# Fitting a helical minibinder to a plant kinase

A phenylalanine sat at the very end of the target chain, offering its aromatic ring at one edge of the binding site. That target was an RNA-polymerase-subunit kinase from Petrosaviidae, possibly just one domain of it, and its partner was an 81-residue minibinder with two helices. All the structures and binding outcomes here were computed, and none was measured.

The target sequence: MEHDLAGLSSSPDIKFTEEQVKCYMQQLLSGLQHCHSHGIIHRDIKGANLLVSNEGVLKIADFGLANFKHPENKLPLTSRVVTLWYRPPELLLGSTDYEASVDLWSVGCVFAELFVKKPILQGRTEVEQLHKIF

The starting binder: QIRRLRRRFSDKELKKFFKAVVSGMKKSLKKASKHLKKILKDADSSSDSETKKEAKKLLKKLKKKTKQIVKIFQKLFKKLL

The two are predicted to dock like this:
């Protein structure tokens, strides 16, 4: 049975130990480094897309939005990728030039969320999100 | 039910991943700065004073935020090490 990390971290009955946080982060970043080494950017890293088994094995889910190379290079990509609360500032400003760093910004947000037990930057609009970052 | 996972990852490996996250977040801030400078240049050419003012304000905040991000994440990773 797999549970998503956002559901687990928000439960009042569940407290992650420091060892669990360390283990989840190492698995997340190891898996993400593998994807990035193959030119794949996930573009929607968040706790809801991180599935954890009862044995503590973490899997990155929802690669359906992941793409390094678009088959439609003729049309610009929308900067409205990545869930708002995990969206890096360059995308909020309208850049369409994605790099792997968009995933690492989101990882930073997830990491802080594990300690705070809620998303740390909860904007309601792109403008509000940008101002919460700054 | 959640089993204690084996302690198999070295502190050196965790420190490597911490550096990668901080580097990635700094790169995002650098790319944001680059994009803001482009916005500022375009606003200057079109005499859009409101956009110019906002872009300059965000550029100043961005320099300060980069230092803050590094310090915050150094603290958080220290709790694991």
């Amino acid at each position: 049975m797999e549970h998503d990390l956002a559901g687990l971290s928000s439960s009042p009955d569940i407290k992650f130990t420091e060892e669990q946080v360390k283990c989840y982060m190492q698995q997340l970043l190891s898996g993400l480094q593998h994807c990035h080494s193959h030119g794949i950017i996930h573009r929607d890293i968040k706790g809801a897309n991180l599935l954890v088994s009862n044995e503590g094995v973490l899997k990155i889910a929802d690669f359906g939005l992941a793409n390094f190379k678009h088959p439609e290079n003729k049309l610009p990509l929308t900067s409205r990728v990545v869930t708002l609360w995990y969206r890096p500032p360059e995308l909020l400003l309208g850049s369409t030039d994605y790099e792997a760093s968009v995933d690492l910004w989101s990882v930073g947000c997830v990491f802080a969320e594990l300690f705070v037990k809620k998303p740390i930057l909860q904007g309601r609009t792109e403008v509000e999100q940008l101002h919460k970052i700054f | 039910q959640i089993r204690r996972l084996r302690r198999r990852f070295s502190d050196k490996e965790l420190k490597k991943f911490f550096k990668a996250v901080v580097s990635g977040m700094k790169k995002s801030l650098k790319k944001a700065s680059k994009h803001l400078k482009k916005i500022l240049k375009d606003a200057d050419s079109s005499s859009d004073s409101e956009t110019k003012k906002e872009a300059k304000k965000l550029l100043k905040k961005l320099k300060k935020k980069t230092k803050q991000i590094v310090k915050i994440f150094q603290k958080l990773f220290k709790k694991l090490l």

Let's get our bearings. The binder's first helix ran from target K22 and Q26, past target W105, to target P89 and L93. Its second helix came back from that terminal phenylalanine, target F134, toward target F111 and F115. A script chose the mutations, all of them in the binder, and each candidate was compared with the working design, meaning the best one up to that point.

## L5->W/A32->I/L76->Y

With L5->W/A32->I/L76->Y, predicted affinity decreased sharply. Originally, loop residue L5 had rested on target C23, A32 on target P89 and E90, and L76 on target F111, A112 and F115. All three side chains grew, so crowding was plausible, but the candidate could not be placed reliably enough to check. The starting binder remained the working design.

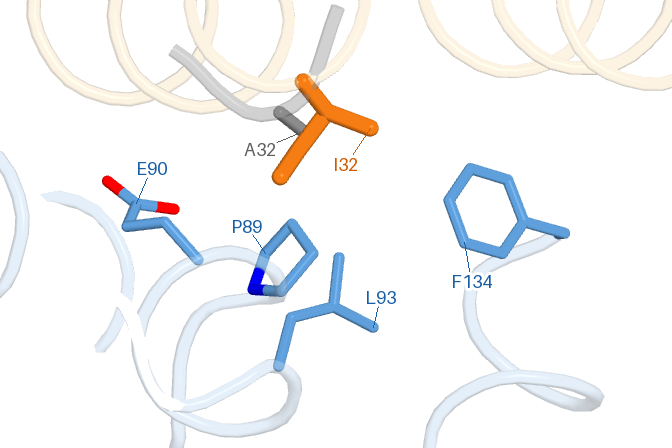
A32->I is shown near target P89, E90, L93 and F134, with the old side chain gray, the new one orange and the target's residues blue. These views use one predicted model apiece and draw its polar contacts as dashes; a bond that most other predictions lack is treated as absent in the text.

## R3->H/L62->A

The modelled interaction got stronger with R3->H/L62->A, and both mutations were carried forward. Loop position 3 gave up a marginal contact with target N54. In the second helix, alanine still met target F134, as leucine had, while binder E54 gained a hydrogen bond to target H131. Perhaps the smaller side chain let that helix settle better, although neither mutation was tested alone.

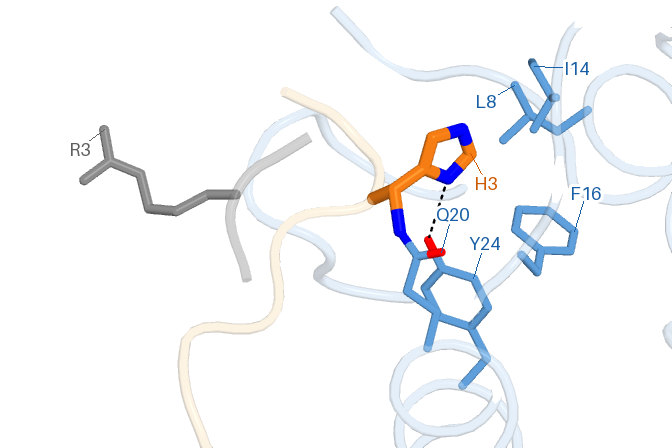
R3->H is shown near target L8, I14, F16, Q20 and Y24, with the old binder laid onto the new pose.

## L14->M/E54->Q/K65->Y

L14->M/E54->Q/K65->Y was expected to be a weaker binder and was set aside. L14 had lain against target K22 and Q26, whereas methionine only grazed the lysine. Q54 lost the hydrogen bond to target H131. Y65 covered target I133 and F134, shifting a backbone hydrogen bond from the former to the latter, and binder I69 left target W105. Any of these losses could have mattered.

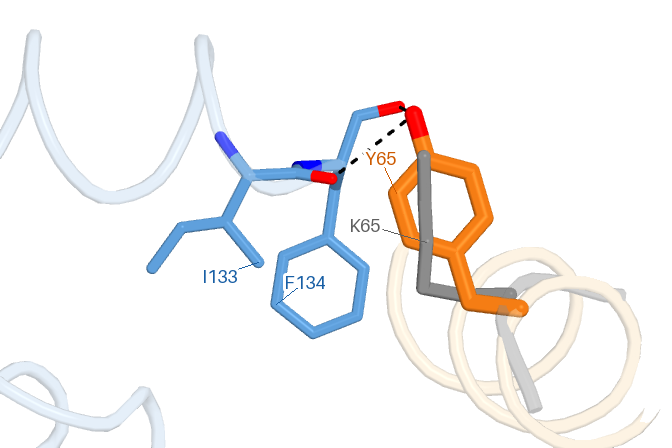
K65->Y is shown beside target I133 and F134.

## K61->R/K65->R/F77->I

Predicted affinity increased with K61->R/K65->R/F77->I, which became the working design. Both lysines had touched target F134, but only K65 had bonded to the backbone, at target I133. Now R61 bonded to the backbone of target H131 and F134, and R65 to that of target K132 and I133. Arginine's several hydrogen-bond donors probably suited the backbone oxygens at this chain end. However, I77 also sat more fully on target F111 than phenylalanine had, so the credit could not be divided.

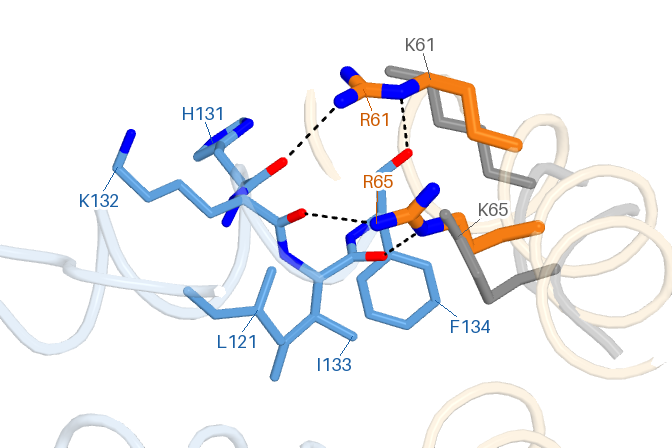
K65->R and K61->R are shown with target L121, H131, K132, I133 and F134.

## R6->K/F17->D/F73->R

R6->K/F17->D/F73->R made the modelled interaction much weaker and was dropped. Loop position 6 had no lasting contact either way. D17 kept target L29 but lost target Q33, and R73 abandoned the phenylalanine's seat on target G108 and F111. Binder D11 also lost its salt bridge to target K22. The likely problem was putting charges, which are costly to bury, where rings had met largely nonpolar surface.

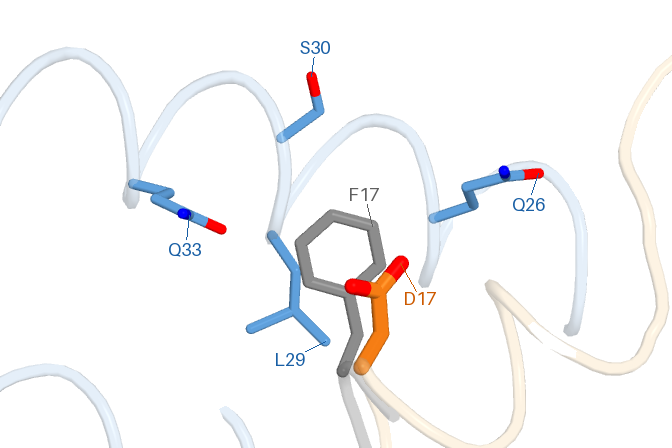
F17->D is shown with target Q26, L29, S30 and Q33.

## L36->K/F73->Y

For L36->K/F73->Y, predicted affinity decreased, so the working design stood. Position 36, in the first helix, left target L93 and merely brushed target F134, while binder L58 lost target L130, H131 and F134. Y73 kept the ring's contacts with target G108 and F111 and added a hydrogen bond to that glycine's backbone. Notice that an extra hydrogen bond did not guarantee a gain; the lost packing may have outweighed it.

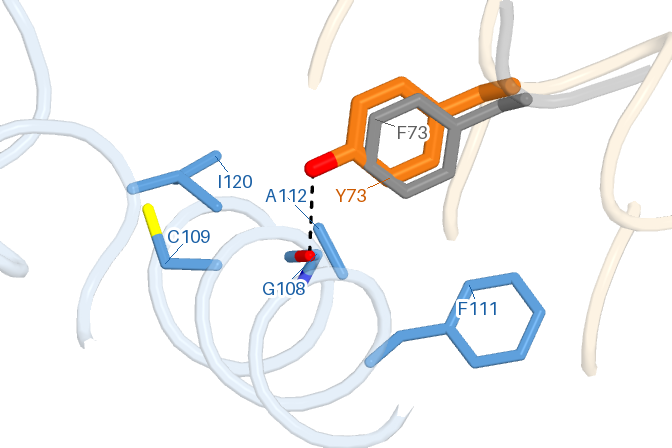
F73->Y is shown among target G108, C109, F111, A112 and I120.

## F18->L/A20->Y/I39->Y

F18->L/A20->Y/I39->Y, all in the first helix, was expected to be a stronger binder and became the working design. Y20 lay against target L104, which alanine had scarcely reached. L18 kept target L29 and F111 but released target M25, which binder L14 picked up. Position 39 lost a faint contact with target L93. Binder V21 also gained target L104, and binder L29 gained target P89, suggesting that the mutations together seated the helix better.

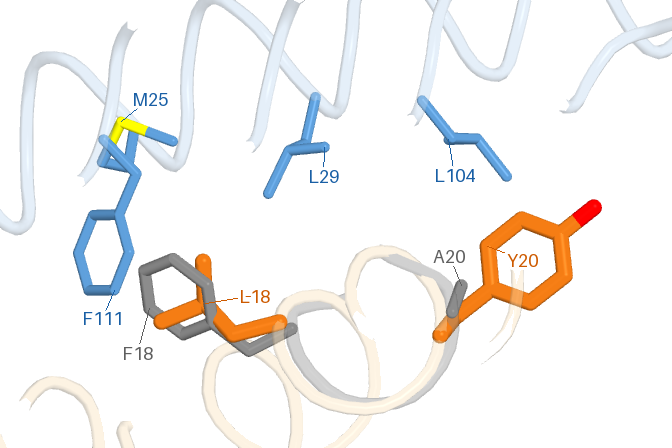
F18->L and A20->Y are shown with target M25, L29, L104 and F111.

## R7->Y/V21->M/L80->Y

The modelled interaction got weaker with R7->Y/V21->M/L80->Y, and none was kept. Position 7 traded a salt bridge with target E19 for contact with target Q27. M21 reached target G108 and F111 but lost target L104. Near the binder's end, L80 had nestled among target E18, V21, K22, F111 and F115; tyrosine lost that valine and target F111, despite a backbone hydrogen bond to the lysine. The replacements at 21 and 80 may simply have been the wrong shapes.

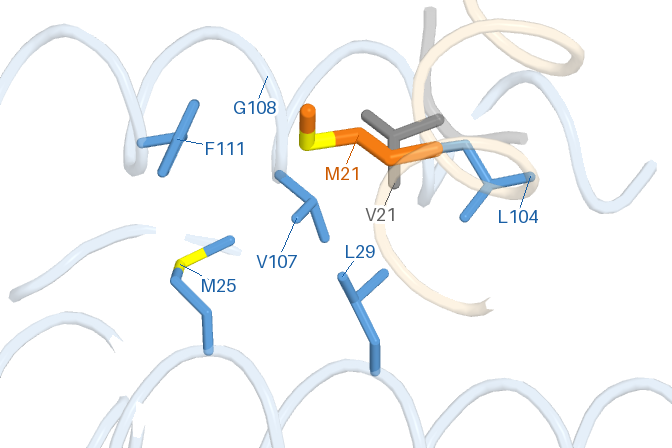
V21->M is shown with target M25, L29, L104, V107, G108 and F111.

## R7->T/F9->Y

R7->T/F9->Y left predicted affinity about the same, and the working design stayed. Threonine gave up the salt bridge to target E19, while the ring at position 9 kept target Q26 and lost target S30. Apparently these loop contacts contributed little, as is common for salt bridges exposed to water.

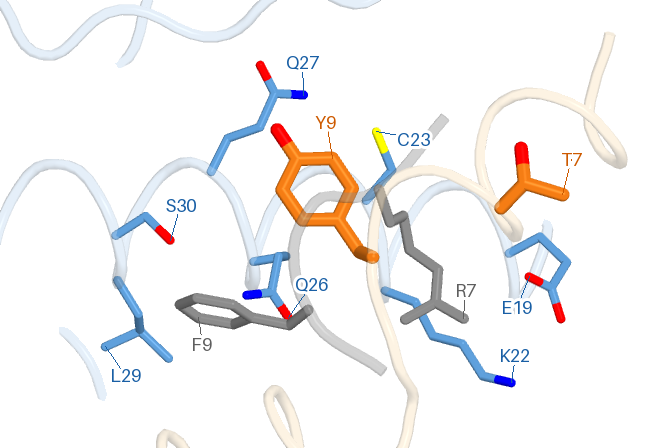
F9->Y and R7->T are shown with target E19, K22, C23, Q26, Q27, L29 and S30.

## I77->M/K79->R/L80->A

Predicted affinity decreased with I77->M/K79->R/L80->A, which was discarded. M77 came away from target F111, while R79 stayed on target F115 as lysine had. A80 made a backbone hydrogen bond to target K22 but lost all the leucine's packing, and binder L14 and F17 also shed contacts. The end of the second helix probably needed enough nonpolar bulk to fill this patch.

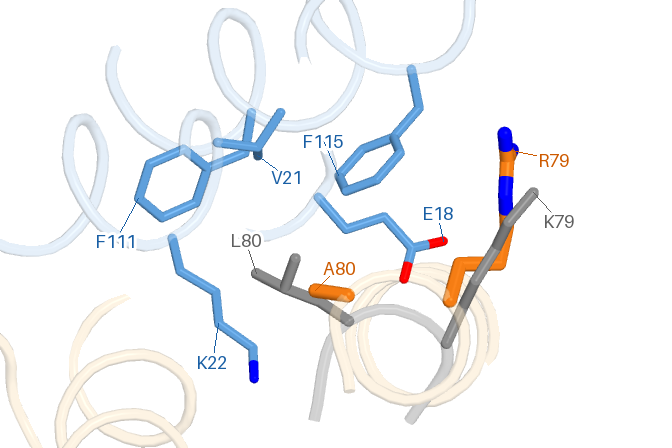
L80->A and K79->R are shown with target E18, V21, K22, F111 and F115.

## G24->D/L29->S

G24->D/L29->S was expected to be a weaker binder and was not adopted. Aspartate made fuller contact with target S101 and L104 than glycine had. But binder L29 had spanned target P89, W105 and F134, and serine hardly reached them. A small polar group seemed a poor partner for those rings, though the new charge at 24 may also have carried a cost.

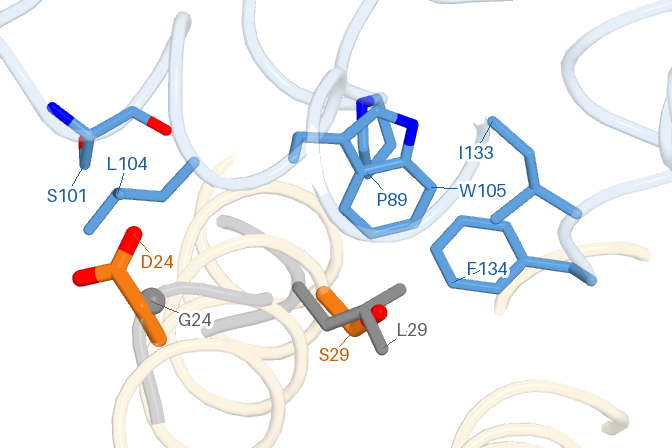
L29->S and G24->D are shown with target P89, S101, L104, W105, I133 and F134.

## R4->I/R8->E/F17->Q

The modelled interaction was essentially unchanged by R4->I/R8->E/F17->Q, so the working design held. Previously unengaged, position 4 now touched target Q20, and position 8 went from grazing target Q26 to a backbone hydrogen bond with it. Binder I2 found target H3, L8 and V52, while position 17 loosened on target L29 and Q33. Either the gains and losses cancelled, or none mattered much.

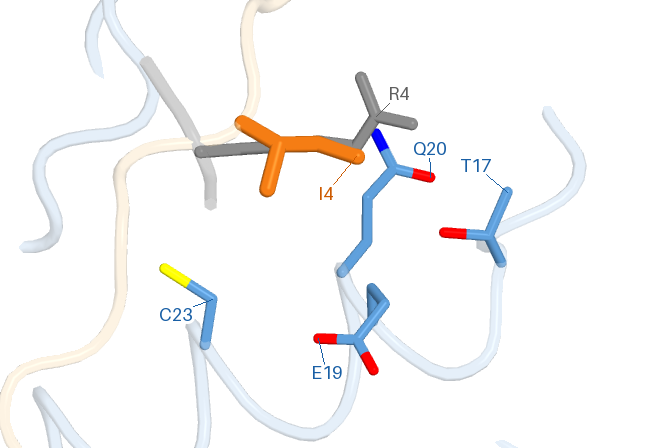
R4->I is shown with target T17, E19, Q20 and C23.

## K31->V/L36->Y/R65->K

With K31->V/L36->Y/R65->K, predicted affinity decreased, and the candidate was dropped. Valine stayed on target E90 but lost the salt bridge to target E99 and the hydrogen bond to target S101. Y36 kept target L93 and added target F134. Lysine at 65 preserved the packing but not the bond to the backbone of target I133. That fitted a preference for arginine there, without isolating it.

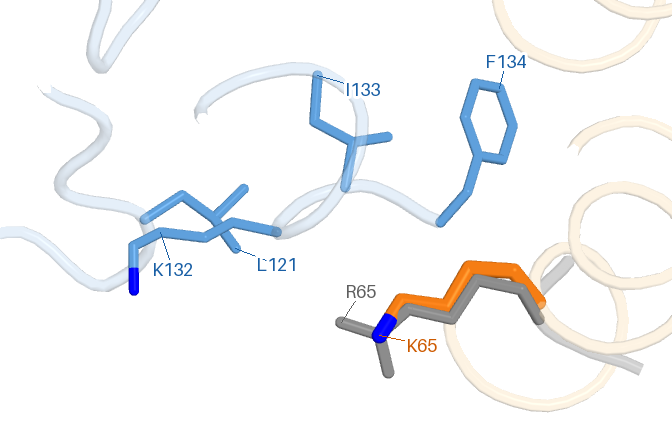
R65->K is shown with target L121, K132, I133 and F134.

## R4->D/F9->L

R4->D/F9->L was expected to bind about as well as the working design, which stayed in place. Position 4 had no stable partner with either charge. L9 lost target S30 but stayed on target Q26, adding a backbone hydrogen bond. This loop position did not seem to need an aromatic ring.

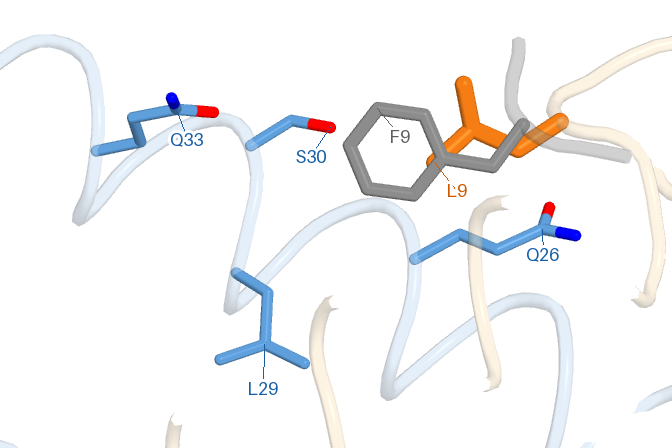
F9->L is shown with target Q26, L29, S30 and Q33.

## F9->Y/F17->T

Predicted affinity held roughly steady with F9->Y/F17->T, and neither mutation was kept. Y9 remained on target Q26 and exchanged contact with target S30 for a hydrogen bond to target Q33. T17 lost that glutamine but still touched target L29. So the ring at 17 looked dispensable too, at least in this company.

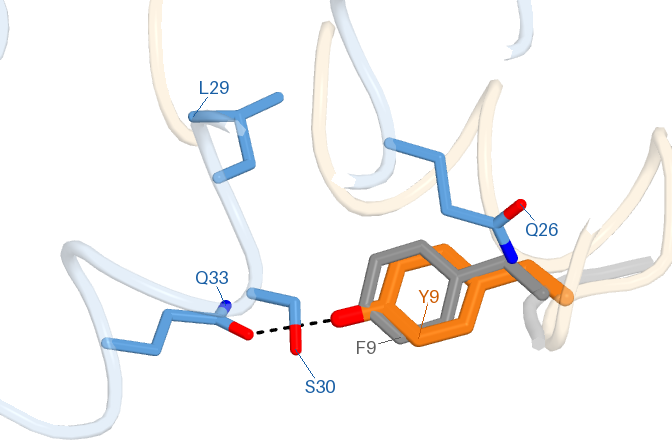
F9->Y is shown with target Q26, L29, S30 and Q33.

## R7->Y/S28->N/L29->A

The modelled interaction got far weaker with R7->Y/S28->N/L29->A, which was rejected. Y7 again swapped target E19 for target Q27. N28 kept serine's partners and added hydrogen bonds to target S101. Alanine, however, lost target P89, W105 and F134 altogether, and binder L18, M25 and E54 lost contacts too. As with serine, shrinking binder L29 was a likely cause, although the larger residue at 28 could have displaced the helix.

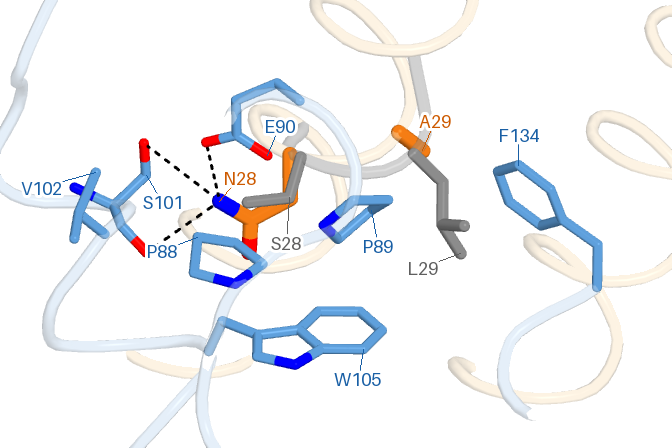
S28->N and L29->A are shown with target P88, P89, E90, S101, V102, W105 and F134.

## M25->L/R61->F/R65->A

M25->L/R61->F/R65->A was expected to be a weaker binder and went no further. L25 kept target W105 but lost target G108. R61 had by now been only skimming the target, and phenylalanine did likewise. A65 retained target F134 but lost both packing and the backbone hydrogen bond at target I133. Binder L29 also slipped off target P89 and F134, so the cost may have been spread over both helices.

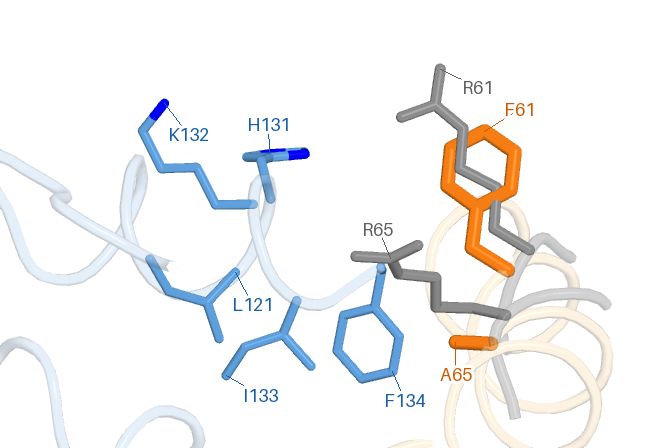
R65->A and R61->F are shown with target L121, H131, K132, I133 and F134.

## R8->Q/R65->F/F73->H

R8->Q/R65->F/F73->H decreased predicted affinity, leaving the working design as it was. Position 8 remained marginal. F65 covered target I133 and F134, but its ring could not supply arginine's hydrogen bond. H73 bonded to the backbone of target G108 while losing target F111 and A112. One reading was that each site received the chemistry better suited to the other, nonpolar at 65 and polar at 73.

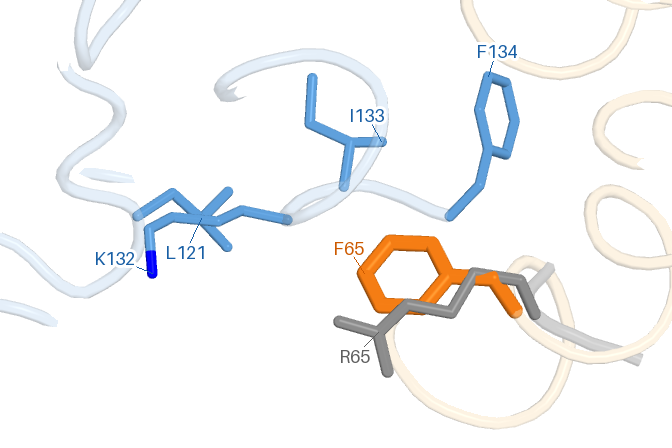
R65->F is shown with target L121, K132, I133 and F134.

## R7->Y/F17->M/K31->Q

With R7->Y/F17->M/K31->Q, the modelled interaction stayed about level, and the working design was retained. Y7 left target E19 for target C23 and Q27, and M17 kept target L29 but not target Q33. Q31 still touched target E90 but lost the bonds to target E99 and S101. Losing both salt bridges suggested that neither was essential.

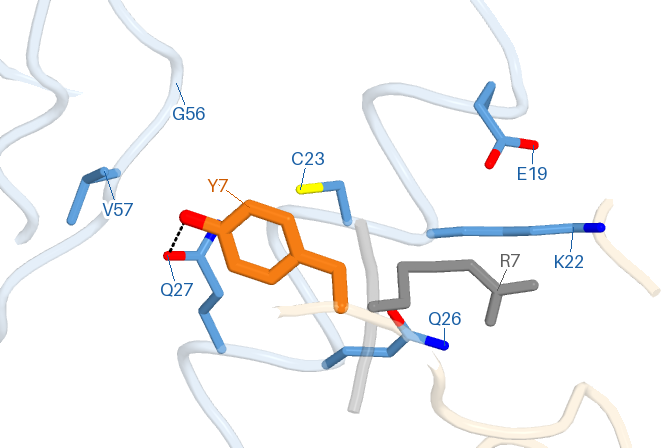
R7->Y is shown with target E19, K22, C23, Q26, Q27, G56 and V57.

## R3->H/F18->L/A20->Y/I39->Y/K61->R/L62->A/K65->R/F77->I

The best design overall combined these mutations from the second, fourth and seventh candidates. It was expected to be a much stronger binder than the start, and its interface was predicted with confidence.

Its sequence: QIHRLRRRFSDKELKKFLKYVVSGMKKSLKKASKHLKKYLKDADSSSDSETKKEAKKLLKRAKKRTKQIVKIFQKLIKKLL

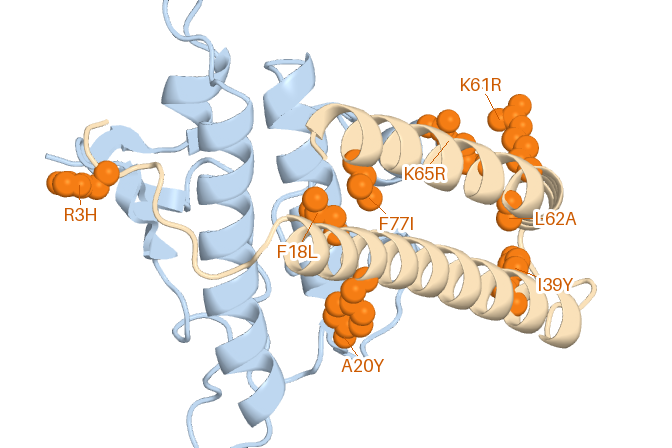
The whole final complex is shown with the target pale blue, the binder pale orange and the side chains that differ from the start as orange spheres.

So what did this target want? Mutations always came in groups, so the answer is an inference. The predictions favored three nonpolar anchors on the binder: leucine at 29 against target P89, W105 and F134; phenylalanine at 73 over target G108, F111 and A112; and leucine at 80 among target V21, F111 and F115. They also favored arginine at 65, donating a hydrogen bond to the backbone near the target's end.

Around these, the favored design used binder L14, L18, Y20, V21, M25, L36, L76 and I77 for supporting packing, with a small alanine at 62. Binder positions 4, 7, 8 and 9 were tolerant, 17 accepted several uncharged residues, and 31 accepted glutamine.

The predictions went against candidates that shrank 29, made 73 more polar or charged, put alanine or tyrosine at 80, or replaced the arginine at 65. Above all, they favored preserving well-fitted nonpolar packing, even when giving it up came with new hydrogen bonds.